Biochemist: This site mixes exposed hydrocarbon with charged side chains, so a binder has to cover one without stranding the other. It lies on the cellobiose-specific IIA component of the PTS system from Bacillota.

Target sequence: MDINNFNEDDYSEMLMGMIVNGGEARDNALKAIQAAKKGNFEEADELLKNCDETLLEAHQIQTAMIQSEINGEYIPMMSMMVHAQDILMDAMAIKDMAVEFVELYKRL

Starting minibinder, 86 residues: MSPKARKYMKWARHLEAQTDSAVSTLRTGEGSKQLNLFFLVDLKISLEFLYQLHVKFIGPGNNPELNRLIKRLIKRAEDSYNYYKQ

Backbone model:
């Protein structure tokens, strides 16, 4: 893939989108646990649904980046890309745990 | 406001909400102090990145409201970190 076709503007905004969406998902998952702890299960379920929506958007961005690299497009490794990936992975793991904690609180 | 400025404003408001959550957790003591201090550092970095994008693709003078918002949020994250790390 010709590096001259790489668009730094699109790449930077893709990273920003991943960061924001990943952070929002992480925040919603943590809030869902707290809501369930207080017995607010409708709120917890809505927060997890919102978490799923923001994770989907962030993951689609990540997938598009990986697919571009597989197709031969140069994707530079940079600290902000690592930051975005870290946030997304944290959000996915915390969301999985949040689902289990909400279910646990519903049974207590 | 332009579509790009609207997008960046939306991003800034989401990062603001995430900062509010970390500060609230630190204030109440209900949660990991160390983790939420890390969240504030991460949020400051994310806001600084957003500011760089704003300067590059919009320009401080072309949307002064957004410029002031992002700068205020950066300072809030930094001040909150310094207050609660003591």
């Amino acid at each position: 893939m010709d590096i001259n076709n790489f668009n730094e503007d699109d790449y930077s905004e893709m990273l920003m989108g991943m960061i924001v969406n990943g952070g929002e998902a992480r925040d919603n998952a943590l809030k869902a646990i707290q809501a369930a702890k207080k017995g607010n299960f409708e709120e917890a379920d809505e927060l997890l649904k919102n978490c799923d929506e923001t994770l989907l958007e962030a993951h689609q961005i990540q997938t598009a980046m990986i697919q571009s690299e597989i197709n031969g497009e140069y994707i530079p490794m940079m600290s902000m890309m690592v930051h975005a990936q870290d946030i997304l992975m944290d959000a996915m793991a915390i969301k999985d745990m949040a689902v289990e904690f909400v279910e646990l609180y519903k049974r207590l | 406001m332009s579509p790009k400025a609207r997008k960046y404003m939306k991003w800034a408001r989401h990062l603001e909400a995430q900062t509010d959550s970390a500060v609230s957790t630190l204030r109440t003591g209900e949660g990991s102090k160390q983790l939420n201090l890390f969240f504030l550092v991460d949020l400051k970095i994310s806001l600084e990145f957003l500011y760089q994008l704003h300067v590059k693709f919009i320009g401080p003078g072309n949307n002064p409201e957004l410029n002031r918002l992002i700068k205020r949020l950066i300072k809030r994250a930094e001040d909150s970190y310094n207050y609660y790390k003591q």

Structural biologist: Two binder helices lie against the target's helices. All structures and binding changes here come from computer assessment of predicted interfaces, not from measurement. Each mutant is compared with the template, the best design so far.

Biochemist: What does histidine 14 to arginine do in the binder's first helix?

Structural biologist: The histidine touches target Val20 and hydrogen-bonds to Glu24. The mutation is predicted to strengthen binding greatly, and this mutant becomes the template. Arginine still touches Val20, hydrogen-bonds to Asn21 and forms a salt bridge with Glu24. Charge pairing probably drives the gain.

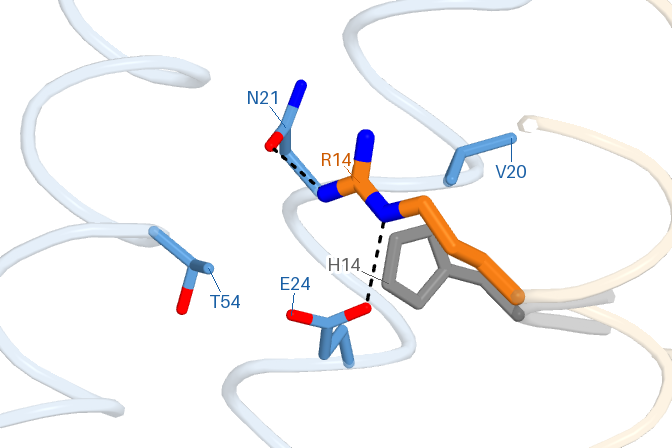
Histidine 14 to arginine, with the old side chain gray, the new one orange, and target Val20, Asn21, Glu24 and Thr54 blue. The close-ups each come from a single predicted structure, whose polar contacts are dashed; only those that persist from model to model count as bonds in the text.

Biochemist: And arginine 14 to tyrosine, with phenylalanine 39 to tyrosine in the second helix?

Structural biologist: Arginine pairs with target Glu24, while the phenylalanine rests on Arg26 and Leu30. This is a far poorer predicted binder. Tyr14 touches target Val20, Glu24 and Thr54 without a salt bridge, and Tyr39 loses Leu30. Either mutation could contribute.

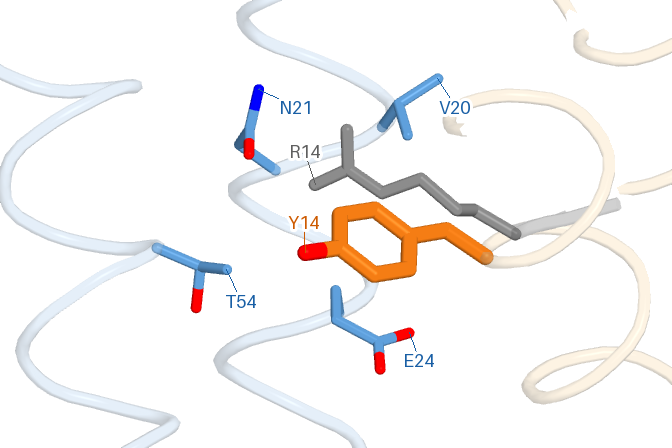
Arginine 14 to tyrosine, beside target Val20, Asn21, Glu24 and Thr54.

Biochemist: What about arginine 14 to lysine?

Structural biologist: Arginine bonds to both Asn21 and Glu24 on the target. Lysine ranks about the same, so arginine stays. The salt bridge survives without the Asn21 hydrogen bond, suggesting that charge matters more.

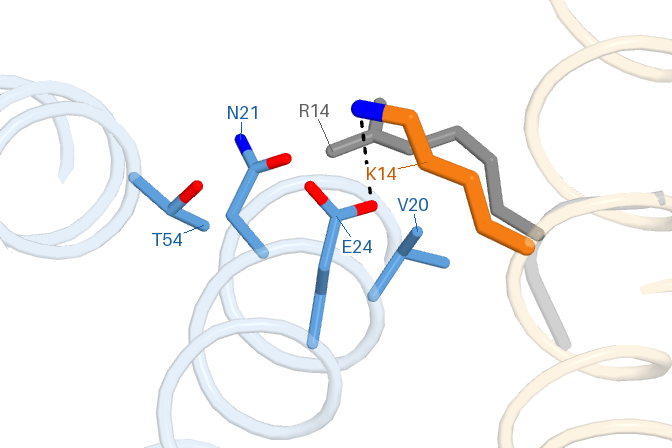
Arginine 14 to lysine, near target Val20, Asn21 and Glu24.

Biochemist: And arginine 14 to leucine?

Structural biologist: Besides making those polar bonds, arginine leans on target Val20. Leucine is predicted to bind more weakly. It keeps only the Val20 contact, which apparently cannot make up for the missing charge pair.

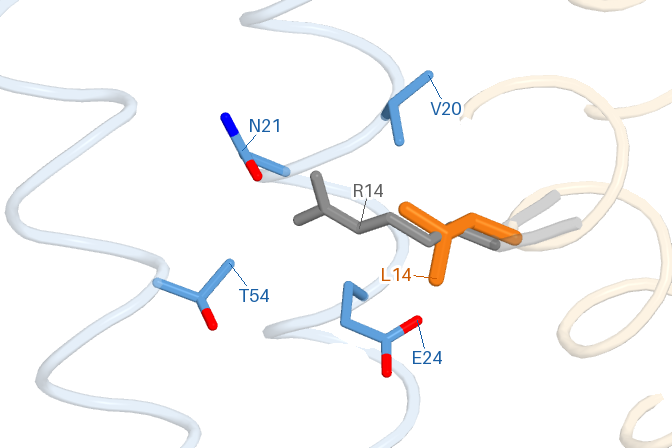
Arginine 14 to leucine, with target Val20, Asn21 and Glu24.

Biochemist: How does isoleucine 45 to methionine fare in the second helix?

Structural biologist: Isoleucine sits against target Met80 and His83. Predicted binding is essentially unchanged, and the template stands. Methionine reaches the same pair, so either nonpolar shape seems adequate.

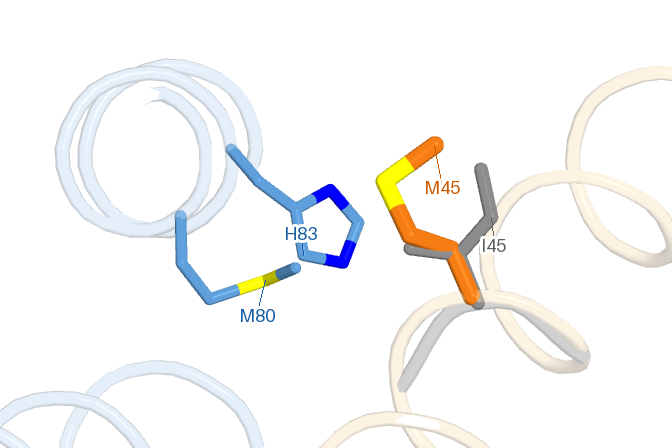
Isoleucine 45 to methionine, beside target Met80 and His83.

Biochemist: Suppose phenylalanine 39 to methionine comes with phenylalanine 57 to lysine, farther along that helix?

Structural biologist: Phe39 touches target Arg26 and Leu30, and Phe57 touches target Asp9. The mutant ranks level with the template and is set aside. Met39 keeps only Leu30, while Lys57 forms a salt bridge with Asp9. The effects may be small or may cancel.

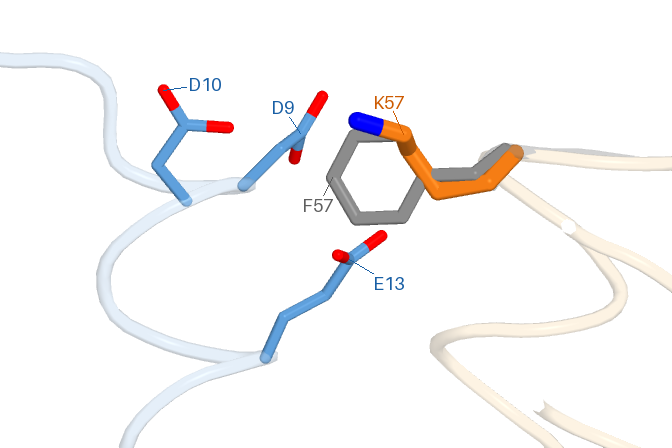
Phenylalanine 57 to lysine, near target Asp9, Asp10 and Glu13.

Biochemist: What happens with lysine 7 to phenylalanine, in the first helix?

Structural biologist: That lysine makes a salt bridge with target Glu13. Replacing it is predicted to weaken binding. The ring finds no lasting contact, so the lost charge pair probably goes uncompensated.

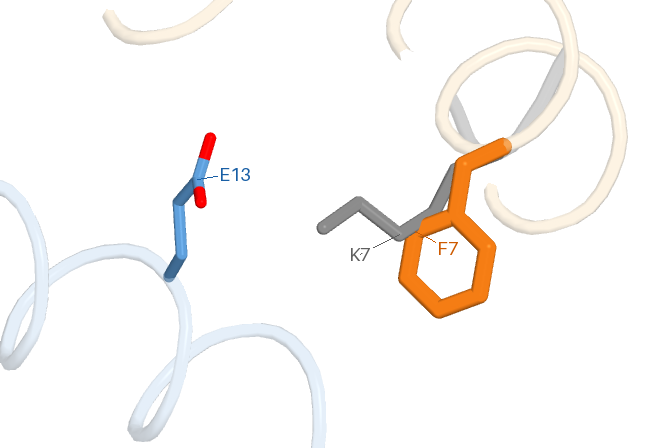
Lysine 7 to phenylalanine, with target Glu13.

Biochemist: And phenylalanine 39 to aspartate?

Structural biologist: The ring lies across target Arg26 and Leu30. Aspartate gives a comparable predicted binder and is not kept. Its salt bridge with Arg26 may offset the loss of both the packing and binder Ser46's hydrogen bond to target His83.

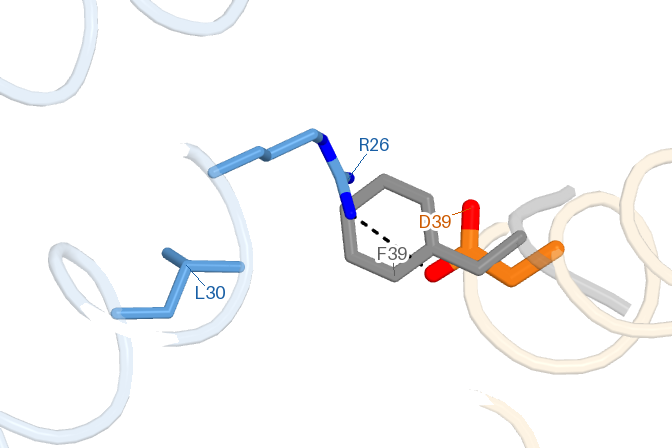
Phenylalanine 39 to aspartate, beside target Arg26 and Leu30.

Biochemist: What about phenylalanine 57 to leucine?

Structural biologist: Phenylalanine contacts only target Asp9. This mutant is predicted to bind more tightly and becomes the template. Leucine touches both Asp9 and Glu13. A nonaromatic chain may simply fit better here, and the extra contact need not be the cause.

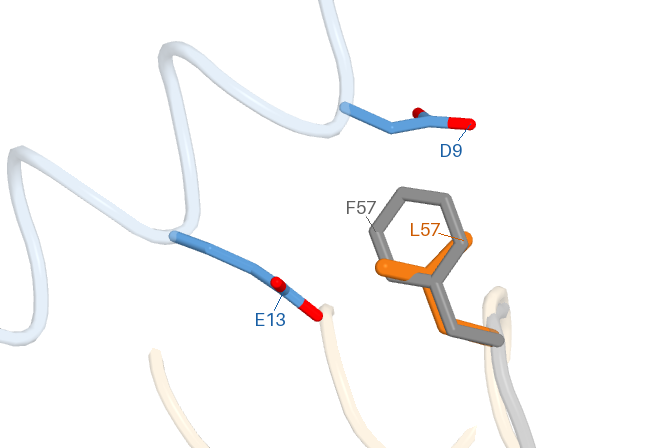
Phenylalanine 57 to leucine, with target Asp9 and Glu13.

Biochemist: Also in the second helix, aspartate 42 to glutamate?

Structural biologist: Aspartate pairs with target Arg26 and contacts His83, close to the like charge of Asp90. The ranking hardly moves, so aspartate remains. Glutamate keeps the salt bridge and reaches Ile87, but loses a backbone hydrogen bond with His83 and is still near Asp90, perhaps an even trade.

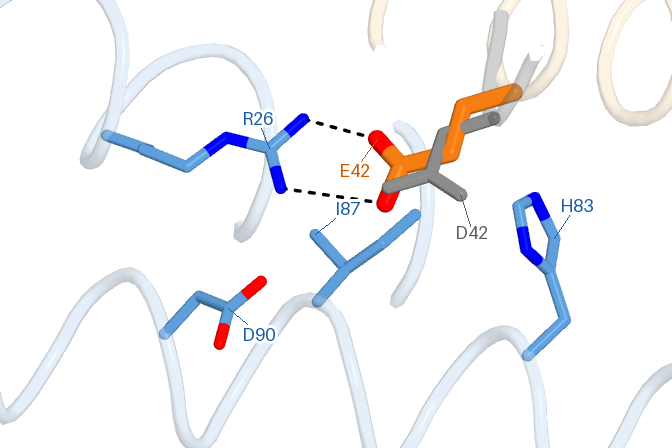
Aspartate 42 to glutamate, among target Arg26, His83, Ile87 and Asp90.

Biochemist: How about arginine 14 to tryptophan with phenylalanine 49 to methionine?

Structural biologist: Arginine holds target Glu24, and Phe49, on the binder's second helix, nestles among target Ser12, Leu15, Met16, Ile19 and Met80. The combination ranks worse. Trp14 touches target Val20, Asn21 and Glu24 without a salt bridge, and Met49 reaches only Met80 and His83. Lost charge and lost packing are both plausible causes.

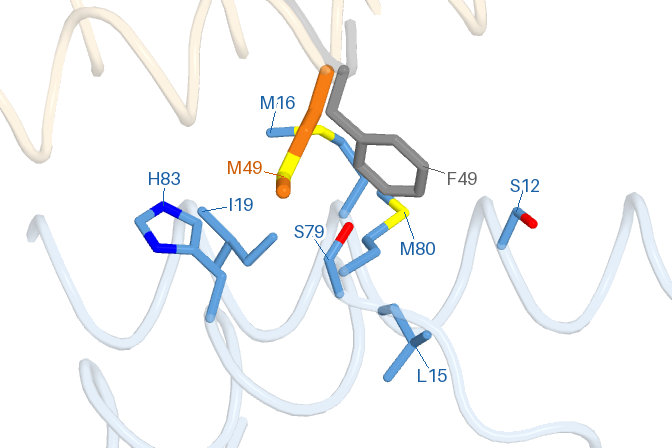
Phenylalanine 49 to methionine, among target Ser12, Leu15, Met16, Ile19, Met80 and His83.

Biochemist: Back in the first helix, serine 21 to threonine?

Structural biologist: Serine hydrogen-bonds to target Asp27 and Lys31. Predicted binding is much the same, and serine stays. Threonine preserves both bonds and adds some packing, so the shared hydroxyl is probably what counts.

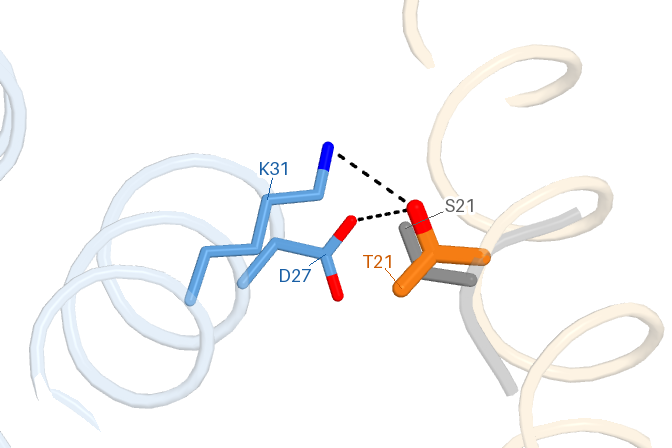
Serine 21 to threonine, beside target Asp27 and Lys31.

Biochemist: And leucine 53 to serine, in the second helix?

Structural biologist: Leucine covers target Ser12 and Met16. The mutant is a poorer predicted binder. Serine only grazes Ser12, and binder Phe49 loses contact with target Ile19. The small polar group likely leaves this hydrophobic patch underfilled.

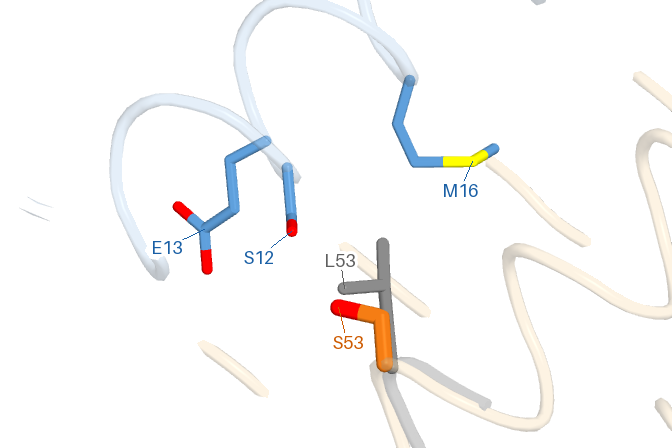
Leucine 53 to serine, near target Ser12, Glu13 and Met16.

Biochemist: What of tryptophan 11 to valine with alanine 17 to lysine, both in the first helix?

Structural biologist: Tryptophan spans target Glu13, Met16, Gly17 and Val20, while alanine just brushes Asp27. Together the mutations are predicted to weaken binding sharply. Valine retains only Met16 and Val20, the new lysine sits near the like charge of target Lys31, and binder Lys7 loses its salt bridge. Reduced coverage and poorer charge matching may both contribute.

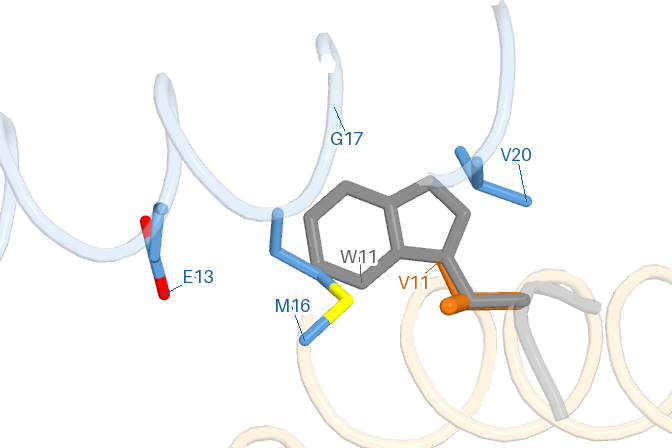
Tryptophan 11 to valine, with target Glu13, Met16, Gly17 and Val20.

Biochemist: And glutamine 18 to methionine with phenylalanine 39 to isoleucine?

Structural biologist: From the first helix, glutamine hydrogen-bonds to the backbone of target Val20 and touches Gly23, Glu24 and Asp27. The phenylalanine meets Arg26 and Leu30. This mutant ranks better and becomes the template. Methionine trades the hydrogen bond for packing against Val20 and keeps the other contacts. Isoleucine retains Arg26, while binder Leu35 picks up target Leu30. Better nonpolar fit may explain the gain, but neither mutation can be credited alone.

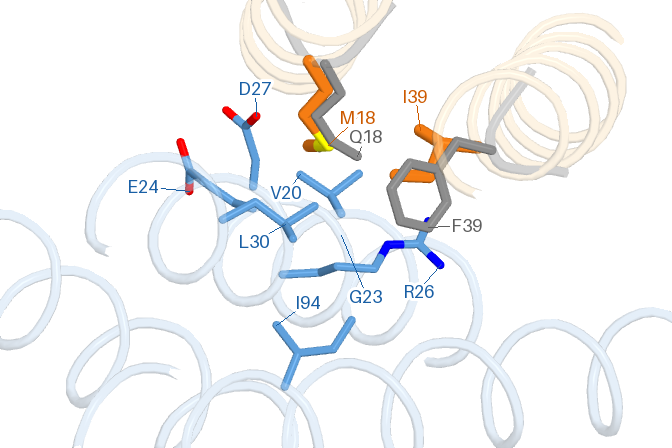
Glutamine 18 to methionine and phenylalanine 39 to isoleucine, with target Val20, Gly23, Glu24, Arg26, Asp27 and Leu30.

Biochemist: What does leucine 57 to methionine do?

Structural biologist: Leucine touches target Asp9 and Glu13. Methionine is predicted to bind about equally well, so leucine is retained. Only the Asp9 contact persists, suggesting that touching Glu13 from here is dispensable.

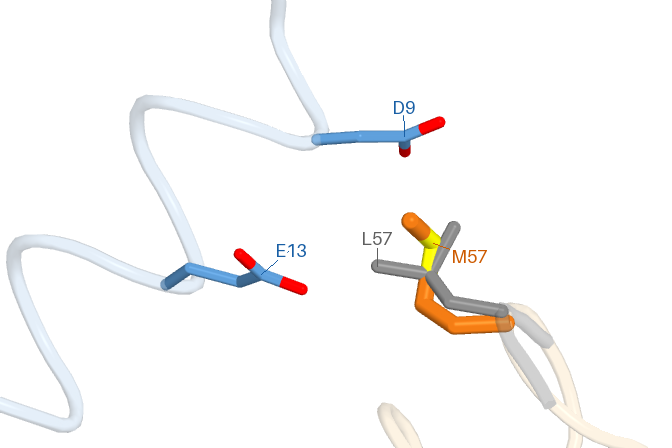
Leucine 57 to methionine, beside target Asp9 and Glu13.

Biochemist: And leucine 15 to phenylalanine, in the first helix?

Structural biologist: Leucine rests against target Val20. Predicted binding barely changes, and the template stands. The ring also reaches Met16 and Ile19; the contacts do not explain why that brings no gain.

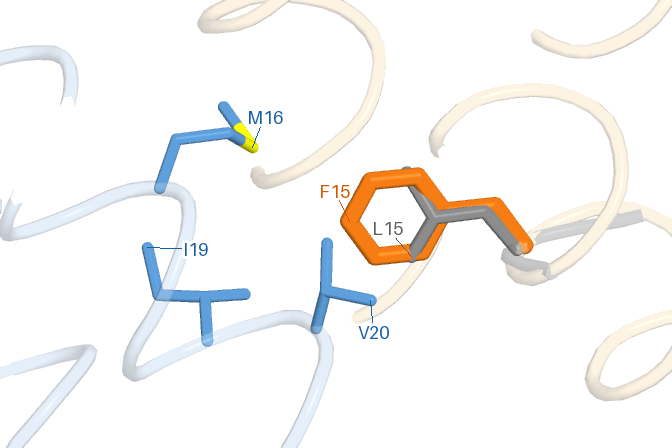
Leucine 15 to phenylalanine, near target Met16, Ile19 and Val20.

Biochemist: Which design ranks best overall?

Structural biologist: The one combining histidine 14 to arginine, glutamine 18 to methionine, phenylalanine 39 to isoleucine and phenylalanine 57 to leucine. It is a far better predicted binder than the start, with a confidently modelled interface.

Its sequence is: MSPKARKYMKWARRLEAMTDSAVSTLRTGEGSKQLNLFILVDLKISLEFLYQLHVKLIGPGNNPELNRLIKRLIKRAEDSYNYYKQ

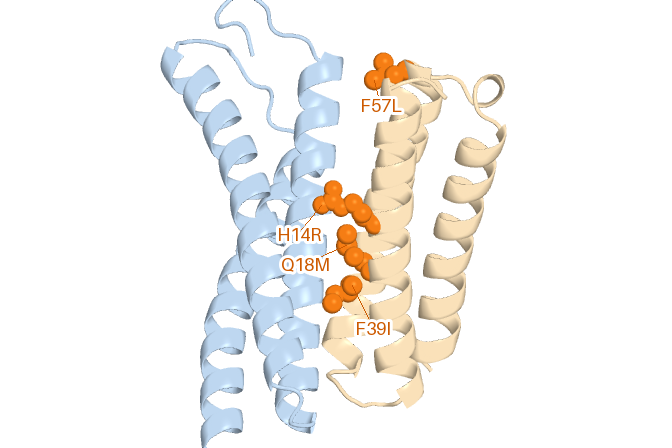
The whole final complex, with the target pale blue, the binder pale orange and side chains that differ from the start as orange spheres.

Biochemist: So what does this target want from a binder?

Structural biologist: The predictions favor a hydrophobic centre flanked by matched charges. Bulky binder residues Trp11, Phe49 and Leu53 cover the surface around target Met16, although only Leu53 is tested alone. Positive side chains suit the acidic residues: lysine at binder position 7 for target Glu13, and arginine or lysine at 14 for target Glu24.

They also favor leucine or methionine at binder position 57, and Met18 with Ile39 as a pair. Positions 15, 21, 42 and 45 tolerate related side chains, and 39 accepts even aspartate. They argue against removing the positive charge at 7 or 14, against shrinking the central hydrophobic residues and, less certainly, against placing a positive charge beside target Lys31.